# Reading a Nanobody Interface on a Stress-Response A/B Barrel Protein

The target is a stress-response A/B barrel domain-containing protein from Actinomycetes.

Target sequence: MAIRHLVLRQYKDGVTPQQISELESRTRGLAEIPGILNVITGPNLGLVPRSDGFDNVTLIDLESPDTLRDFIAHPIHKETAALSSQLVERSIILDIALD

Starting nanobody, numbered straight along the chain: QVQLQESGGGLVQPGGSLRLSCAASGDISRIVSNGWYRQAPGHQRELVAVKLSSGFILYTESVKGRFTISRDNARKMVYLQMNSLKPEDTAVYYCNAIKDLPTPGYDDFEDYWGQGTQVTVSS

Backbone model:
């Protein structure tokens, strides 16, 4: 059962476009991890004014719920998460079945 | 648990230099990131520099080429060397550390903050 792992992020005050670009680049690099089907990350476009302050939307499609543990432990993810912990004020994580 | 204490702030002339120190006590073995932040009166706190345990370093644009973050694990110290100081660098500087707390199924991080040290660059 493939799943979509959705991460909503609000950046800390004072985070710059260059810092955001670095985090987005590393986030896209998560696609190299075995079991990742797709990675999409980008700014919340704000088309509807009900964003609760979230700045970024990231979608990571996983082959199965079991893939999540290996993904989280992978060195590429750990590096990205360490940078995220310095740039992100808060996040919400949601998971939905794709199939 | 980690405690952080900054030192090395002070009053300096424009163009001068200061070295801030951040002393850690406790277990630093799972620290994955160290950072320096600053906050001037009437402004939001901003990230100045980040050093990841991998060695990757990021600076905010306004300090690039002037400030250098470094870490000495044997002494449990993190430093910020600040050169070519400008009046706009005047702020309270805080050191930060992020510790990875291994939790199956998701990342669990713990933030540690110092109490801050004042840097004043006379105009």
């Amino acid at each position: 059962m493939a799943i979509r792992h959705l991460v909503l992020r609000q950046y800390k005050d004072g985070v710059t476009p260059q810092q955001i670009s670095e985090l987005e680049s590393r986030t896209r690099g998560l696609a190299e991890i075995p079991g990742i089907l797709n990675v999409i990350t980008g700014p919340n476009l704000g088309l509807v004014p009900r964003s609760d302050g979230f700045d970024n939307v990231t979608l990571i499609d996983l082959e199965s719920p079991d893939t999540l543990r290996d993904f989280i432990a992978h060195p590429i993810h750990k590096e990205t998460a360490a940078l995220s912990s310095q740039l992100v004020e808060r996040s919400i994580i949601l998971d939905i079945a794709l199939d | 648990q980690v405690q952080l204490q900054e030192s090395g702030g002070g009053l300096v002339q424009p163009g001068g230099s200061l070295r801030l120190s951040c002393a850690a006590s406790g277990d630093i073995s799972r620290i994955v990131s160290n950072g320096w932040y600053r906050q001037a009166p009437g402004h939001q706190r901003e990230l100045v520099a980040v050093k990841l345990s991998s060695g990757f370093i990021l600076y905010t644009e306004s300090v690039k080429g002037r400030f250098t973050i470094s870490r000495d694990n044997a002494r449990k110290m993190v430093y910020l060397q600040m050169n070519s100081l400008k009046p706009e660098d005047t702020a309270v500087y805080y050191c930060n550390a992020i510790k990875d707390l291994p939790t199956p199924g998701y990342d669990d991080f713990e933030d540690y903050w110092g109490q801050g040290t004042q840097v004043t660059v006379s105009s």

Structures and outcomes alike are computed, not measured: a computational judgement decides whether each change strengthens, weakens or preserves binding.

## CDR2 and the CDR3 loop

Q: What does Leu52Arg plus Phe56Tyr do to the binder's affinity for the target?

A: It is predicted to lower it, so the starting design remains the best so far. Both binder residues sit in CDR2. Leu52 packs against the target's Glu79, Ala82 and Leu83, while Phe56 lies on Glu22 and Arg26. The variant has no modelled pose reliable enough to show new contacts. A likely factor is that Arg52 puts a charge where a hydrophobic side chain had met Ala82 and Leu83, though the pair can't be separated.

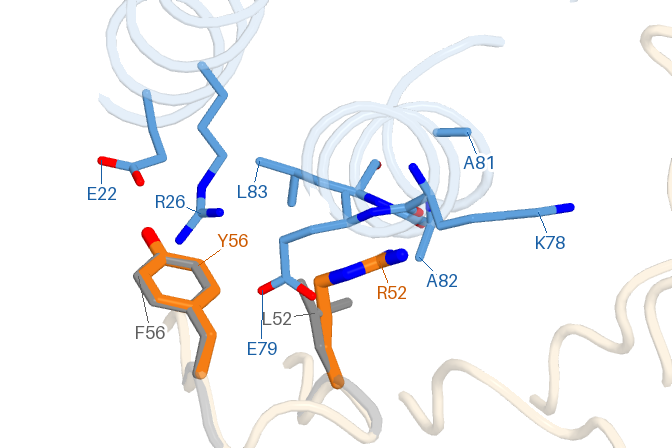
Leu52Arg and Phe56Tyr, laid onto the earlier design's pose, with the old side chains gray, the new ones orange and target residues including Glu22, Arg26, Glu79, Ala82 and Leu83 blue. Here and below, any dashes link polar atoms that lie close in one sampled model; a bond that most other predictions lack is treated as absent in the text.

Q: Is the Tyr106Glu, Asp111Tyr variant a stronger or weaker binder than the best design so far?

A: Stronger, by prediction, and it becomes the best design so far. Both positions are in CDR3. Residue 106 makes only marginal contact with the target's Ile72, before and after. Asp111 has no lasting contact with the target, whereas Tyr111 packs against Ser85. That new aromatic contact may help, but the two substitutions arrive together, so neither can claim the gain.

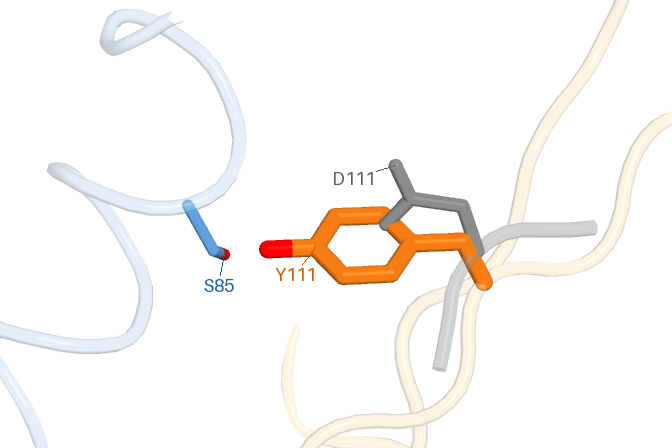
Asp111Tyr, shown with the target's Ser85.

Q: Does combining Phe56Thr in CDR2 with Ile98Gln in CDR3 compromise binding relative to the best design so far?

A: Yes, and the predicted loss is large; the pair is dropped. Phe56 had packed on the target's Glu22, Arg26 and Leu83. Thr56 keeps only Arg26 in packing, but gains hydrogen bonds to Arg26 and Glu79. Ile98 had packed on Ser85 and Gln86; Gln98 hydrogen-bonds to both and packs on Ala82. Elsewhere, the binder's Leu52 loses its packing on Ala82 and Leu83. The added hydrogen bonds probably don't repay the lost hydrophobic contact.

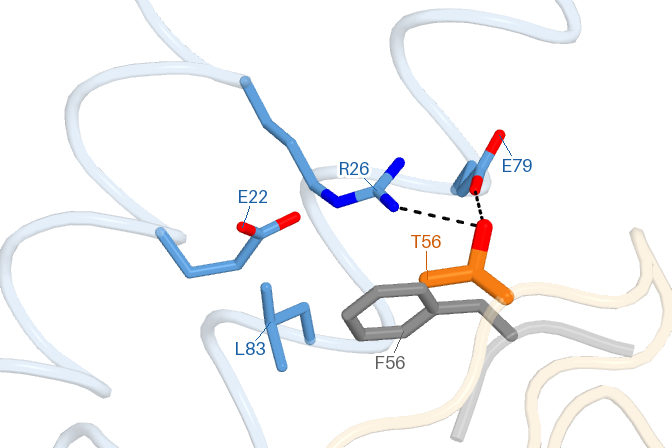
Phe56Thr, shown with the target's Glu22, Arg26, Glu79 and Leu83.

Q: Determine whether binding rises after Gly105Asn and Tyr111Trp, both in CDR3.

A: No, it is predicted to fall steeply, and the best design so far stands. Residue 105 has only a marginal contact with the target's Ile72 either way. Trp111 still packs on Ser85 and adds Gln86. Yet the binder's Asn96 loses its hydrogen bond to Gln86, Ser33 stops packing there, and Ile98 leaves Ser85. The bulkier Trp may disturb these neighbors, but Gly105Asn could also contribute.

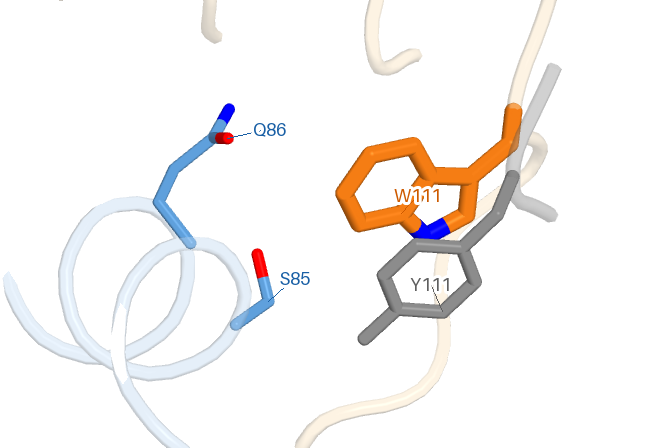
Tyr111Trp, shown with the target's Ser85 and Gln86.

## Around the target's Gln86

Q: Predict the direction in which Ser33Asn, in CDR1, and Val50Ile, in CDR2, together shift affinity for the target.

A: Downward, with a large predicted drop, so neither is carried forward. Ser33 hydrogen-bonds to the target's Gln86 and packs on it; Val50 packs on the same residue. The variant's pose is too uncertain to say what replaces those contacts. Both substitutions are conservative, one staying polar and the other hydrophobic, and the contacts don't explain so large a loss.

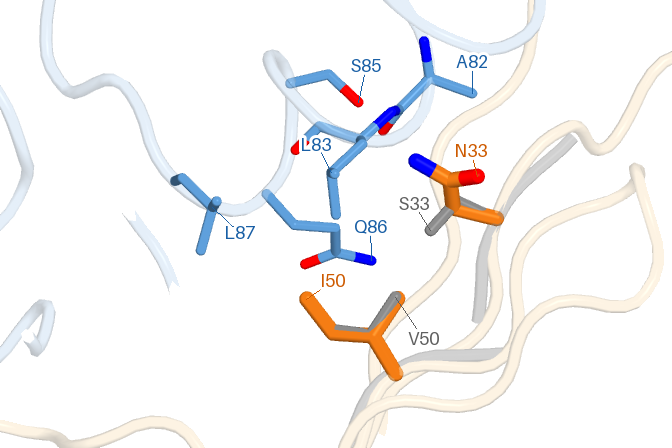
Ser33Asn and Val50Ile, laid onto the earlier design's pose, near target residues including Ala82, Ser85 and Gln86.

Q: Were the binder to carry Asn96Ser and Gly105Lys, how would it fare against the target relative to the best design so far?

A: Likely much worse, so the best design so far keeps its place. In CDR3, Asn96 hydrogen-bonds to the target's Gln86, while Gly105 only grazes Ile72. No trustworthy pose shows what the new side chains do. Ser is shorter than Asn and may fail to keep the hydrogen bond, but Lys105 also adds length and charge, and the step doesn't separate the two.

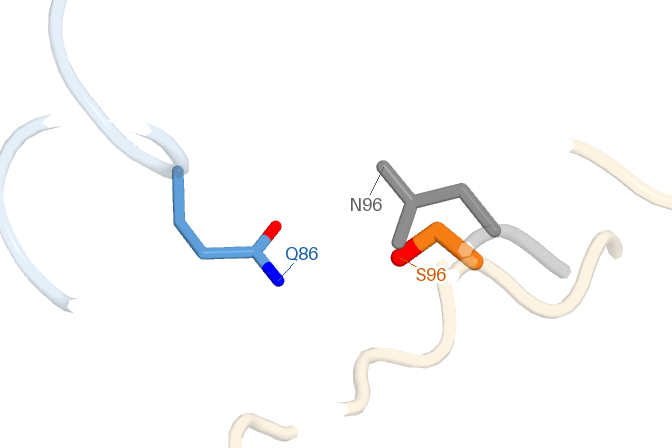
Asn96Ser, shown with the target's Gln86.

## CDR2 against the target's helices

Q: What does pairing Leu52Phe with Leu58Arg do to the binder's affinity for the target?

A: It is predicted to lower it severely, and both CDR2 residues stay Leu. Leu52 packs on the target's Glu79, Ala82 and Leu83, and Leu58 packs on Gln19. The new arrangement can't be read with confidence. Phe52 remains hydrophobic but is larger, and Arg58 brings both length and charge. Either could fit poorly, and nothing here tells them apart.

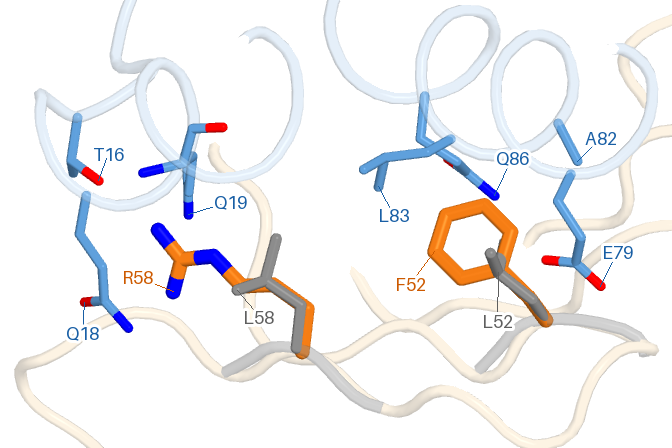
Leu52Phe and Leu58Arg, laid onto the earlier design's pose, near target residues including Gln19, Glu79, Ala82 and Leu83.

Q: Is the variant with Val50Ser and Ser54Lys, both in CDR2, a stronger or weaker binder than the best design so far?

A: Much weaker, by prediction, and it is set aside. Val50 packs on the target's Gln86, and Ser54 hydrogen-bonds to Glu79. The model gives no dependable view of either replacement. Lys54 could in principle attract the negative Glu79, so charge alone doesn't account for the loss. Nor does lost hydrophobicity at position 50 settle it, since the pair containing Val50Ile also did badly.

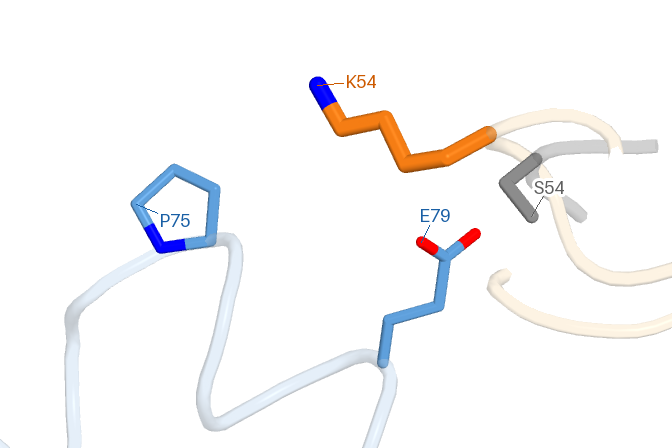
Ser54Lys, shown with the target's Pro75 and Glu79.

Q: Does Leu52Gly in CDR2, together with Ile98Leu in CDR3, compromise binding relative to the best design so far?

A: Yes, badly, according to the prediction, and the best design so far is unchanged. Leu52 packs on the target's Glu79, Ala82 and Leu83; Ile98 packs on Ser85 and Gln86. The new contacts can't be modelled reliably, but Gly has no side chain with which to replace Leu52's packing. That is a plausible cause, though the reshaped side chain at 98 may share in it.

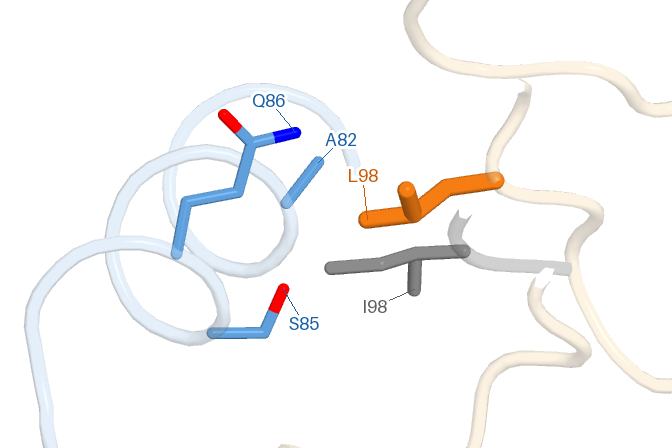
Ile98Leu, shown with the target's Ala82, Ser85 and Gln86.

## The far end of CDR3

Q: Determine whether binding rises after Phe109Pro and Tyr111Phe.

A: No, it is predicted to fall, and the CDR3 loop keeps Phe109 and Tyr111. Phe109 packs on the target's Ala81 and Ser85, but Pro109 makes only slight contact with Ser85. Phe111 still packs on Ser85, as Tyr111 did. Nearby, the binder's Pro104 gains packing on Ile72, while Asp107 loses its salt bridge with Lys78. Less aromatic packing at 109 and the lost charge pairing probably both matter, though Tyr111Phe isn't cleared.

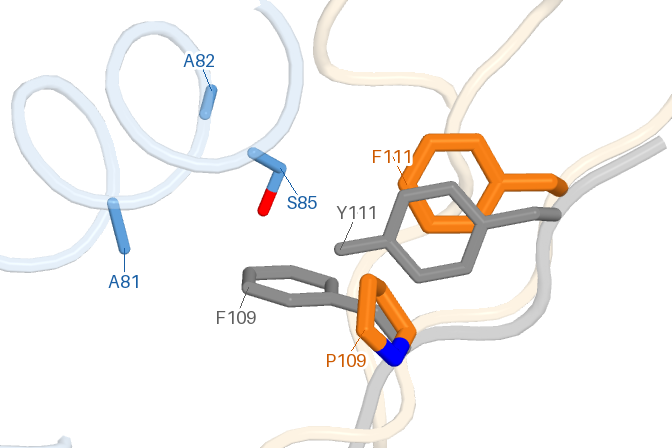
Tyr111Phe and Phe109Pro, shown with the target's Ala81, Ala82 and Ser85.

Q: Predict the direction in which Asn96Arg and Tyr111Val, both in CDR3, shift affinity for the target.

A: Downward, and by a wide predicted margin; the best design so far holds. Asn96 provides a hydrogen bond to the target's Gln86, and Tyr111 packs on Ser85. The variant's contacts are unresolved. Arg96 is larger and charged, while Val111 has no aromatic ring, so each may upset its own contact. The share owed to each is unknown.

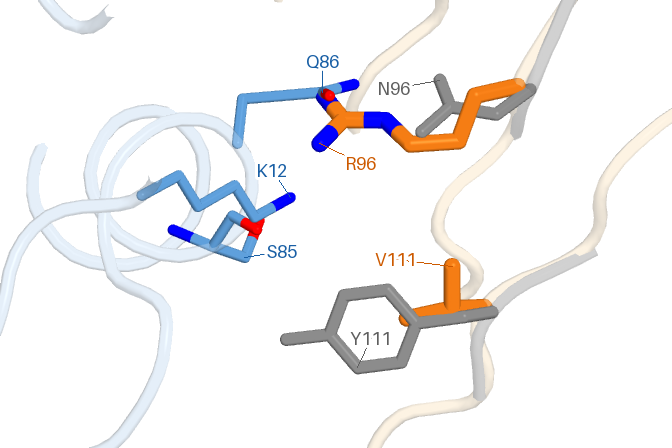
Asn96Arg and Tyr111Val, laid onto the earlier design's pose, near the target's Lys12, Ser85 and Gln86.

## CDR1 and its CDR3 neighbor

Q: Were the binder to carry Asn34Gly and Gly35Arg in CDR1, how would it fare against the target relative to the best design so far?

A: Likely far worse, so CDR1 is left as it was. Asn34 and Gly35 each make only fleeting contact with the target's Gln86, and no reliable pose exists for the variant. Lost direct contacts therefore explain little. Placing a long, charged Arg where Gly had no side chain may disturb the surroundings, but that remains a guess.

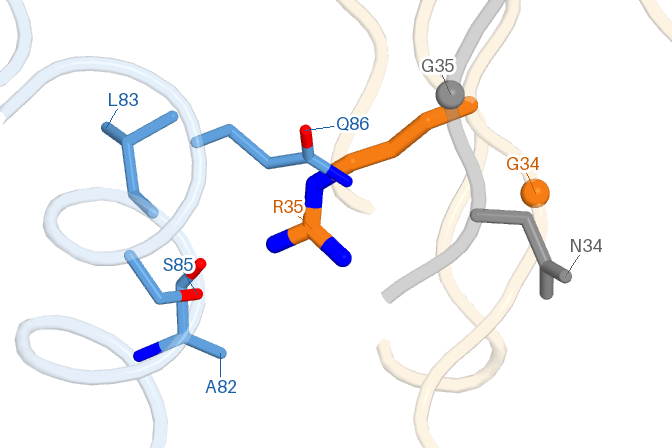
Gly35Arg and Asn34Gly, laid onto the earlier design's pose, near the target's Ala82, Leu83, Ser85 and Gln86.

Q: What does Val32Arg in CDR1, joined by Ile98Ser in CDR3, do to the binder's affinity for the target?

A: It is predicted to lower it greatly, and neither substitution is kept. Val32 packs on the target's Ala82, and Ile98 packs on Ser85 and Gln86. The replacements have no clear modelled positions. Both exchange a hydrophobic side chain for a polar or charged one, which probably suits this packed patch poorly, though their effects can't be divided.

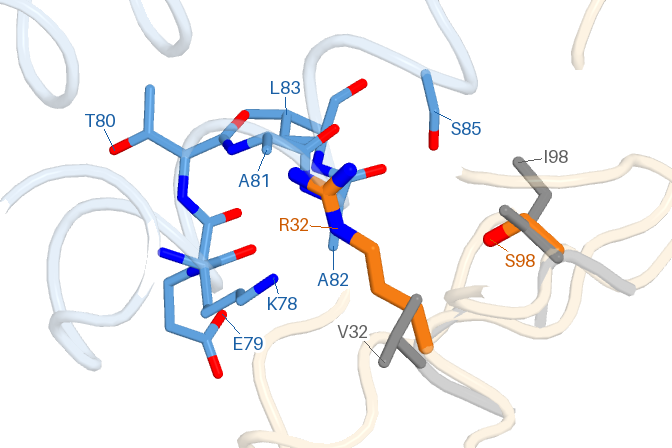
Val32Arg and Ile98Ser, laid onto the earlier design's pose, near target residues including Ala82 and Ser85.

Q: Is the variant carrying Ser33Leu in CDR1 and Ile98Val in CDR3 a stronger or weaker binder than the best design so far?

A: Stronger, by prediction, and it becomes the best design so far. Ser33 gives up its hydrogen bond to the target's Gln86, but Leu33 packs on both Ala82 and Gln86. Val98 packs on Ala82 instead of Ser85 and Gln86. In CDR2, Ser53 gains hydrogen bonds to Glu79 from both backbone and side chain, and Ser54 adds one from its backbone. There are losses too: Tyr37's bond to the backbone of Gln86, Val50's packing on Gln86 and Leu52's on Ala82. Added hydrophobic contact at Ala82 may contribute, but the pair shares the credit.

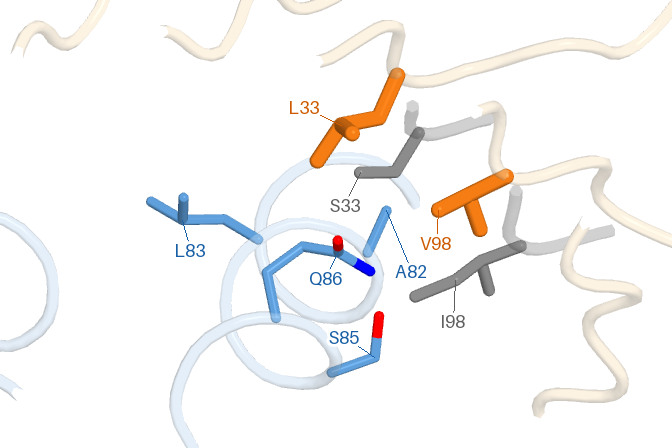
Ser33Leu and Ile98Val, shown with the target's Ala82, Leu83, Ser85 and Gln86.

## CDR2's edge and the charged part of CDR3

Q: Does Leu58Ser in CDR2, alongside Val98Met in CDR3, compromise binding relative to the best design so far?

A: Yes, with a large predicted loss, so Leu58 and Val98 remain. Leu58 now packs on the target's Glu22, and Val98 on Ala82. No firm pose shows their replacements in place. Ser58 offers less hydrophobic surface, and Met98 is longer than Val. Either may be at fault.

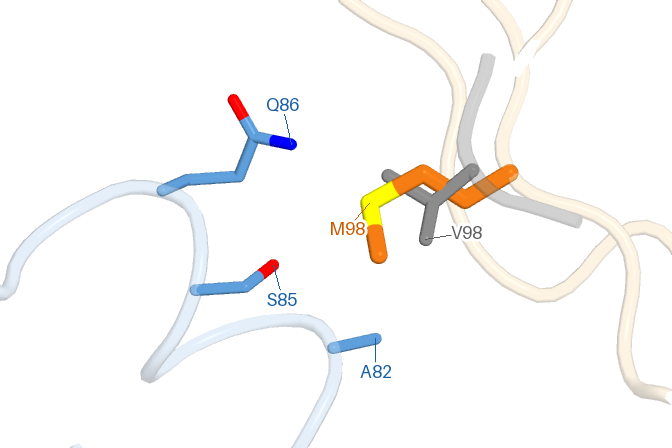
Val98Met, shown with the target's Ala82, Ser85 and Gln86.

Q: Determine whether binding rises after Asp100Trp and Asp108Phe, both in CDR3.

A: No, it is predicted to fall sharply, and the best design so far stays. Asp100 packs on the target's Lys78 and forms a salt bridge with it; Trp100 keeps only the packing. Asp108's slight contact with Lys78 disappears in Phe108. The binder also loses backbone hydrogen bonds from Ser53 to Glu79 and from Glu106 to Lys78, plus Asp107's packing on His77. Removing negative charge opposite Lys78 is a likely cause.

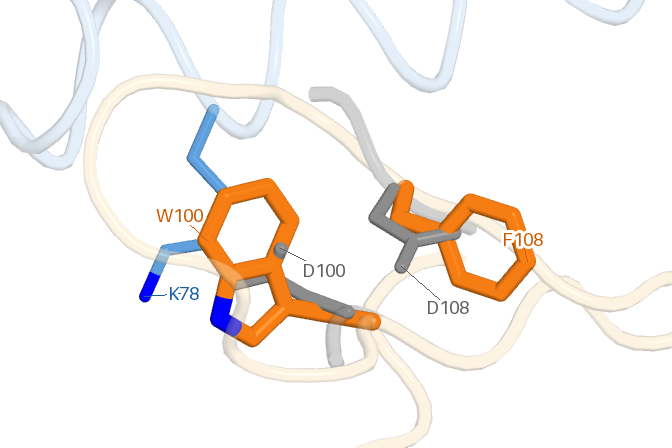
Asp100Trp and Asp108Phe, shown with the target's Lys78.

## The final design

The best design overall carries Ser33Leu, Ile98Val, Tyr106Glu and Asp111Tyr, and is predicted to bind far better than the start. Whether it binds in reality is unknown.

Final nanobody: QVQLQESGGGLVQPGGSLRLSCAASGDISRIVLNGWYRQAPGHQRELVAVKLSSGFILYTESVKGRFTISRDNARKMVYLQMNSLKPEDTAVYYCNAVKDLPTPGEDDFEYYWGQGTQVTVSS

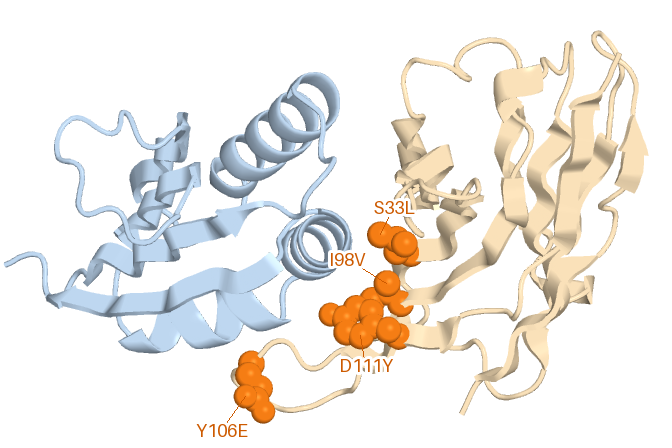
The whole final complex, with the target pale blue, the binder pale orange and the side chains that differ from the start shown as orange spheres.

## What this target wants from a binder

The predictions favor a hydrophobic patch facing the target's Ala82, flanked by polar and charged contacts. Val32, Leu33 and Val98 form that patch. Position 98 looks particular: Val is accepted alongside Leu33, while pairs bringing Gln, Leu, Ser or Met all do worse. In CDR2, the predictions favor Leu at 52 and 58 and Phe at 56, with every alternative tried there arriving in a losing pair.

Around these, polarity has specific jobs. Asn96 hydrogen-bonds to the target's Gln86, and pairs replacing it with Ser or Arg fare badly. Ser53 and Ser54 reach Glu79. Asp100 and Asp107 supply negative charge to Lys78, so that charge is worth keeping. Further along CDR3, Phe109 and Tyr111 provide aromatic packing near Ala81, Ala82 and Ser85; larger isn't better at 111, where the pair with Trp loses ground.

The predictions advise against charge in the hydrophobic patch, loss of side chain at 52, and trading packing for extra hydrogen bonds at 56 and 98. They also caution against disturbing Val50, Asn34 or Gly35, even though direct contacts don't fully explain why. Since every step changes two residues, these are preferences for combinations, not proven rules for single positions.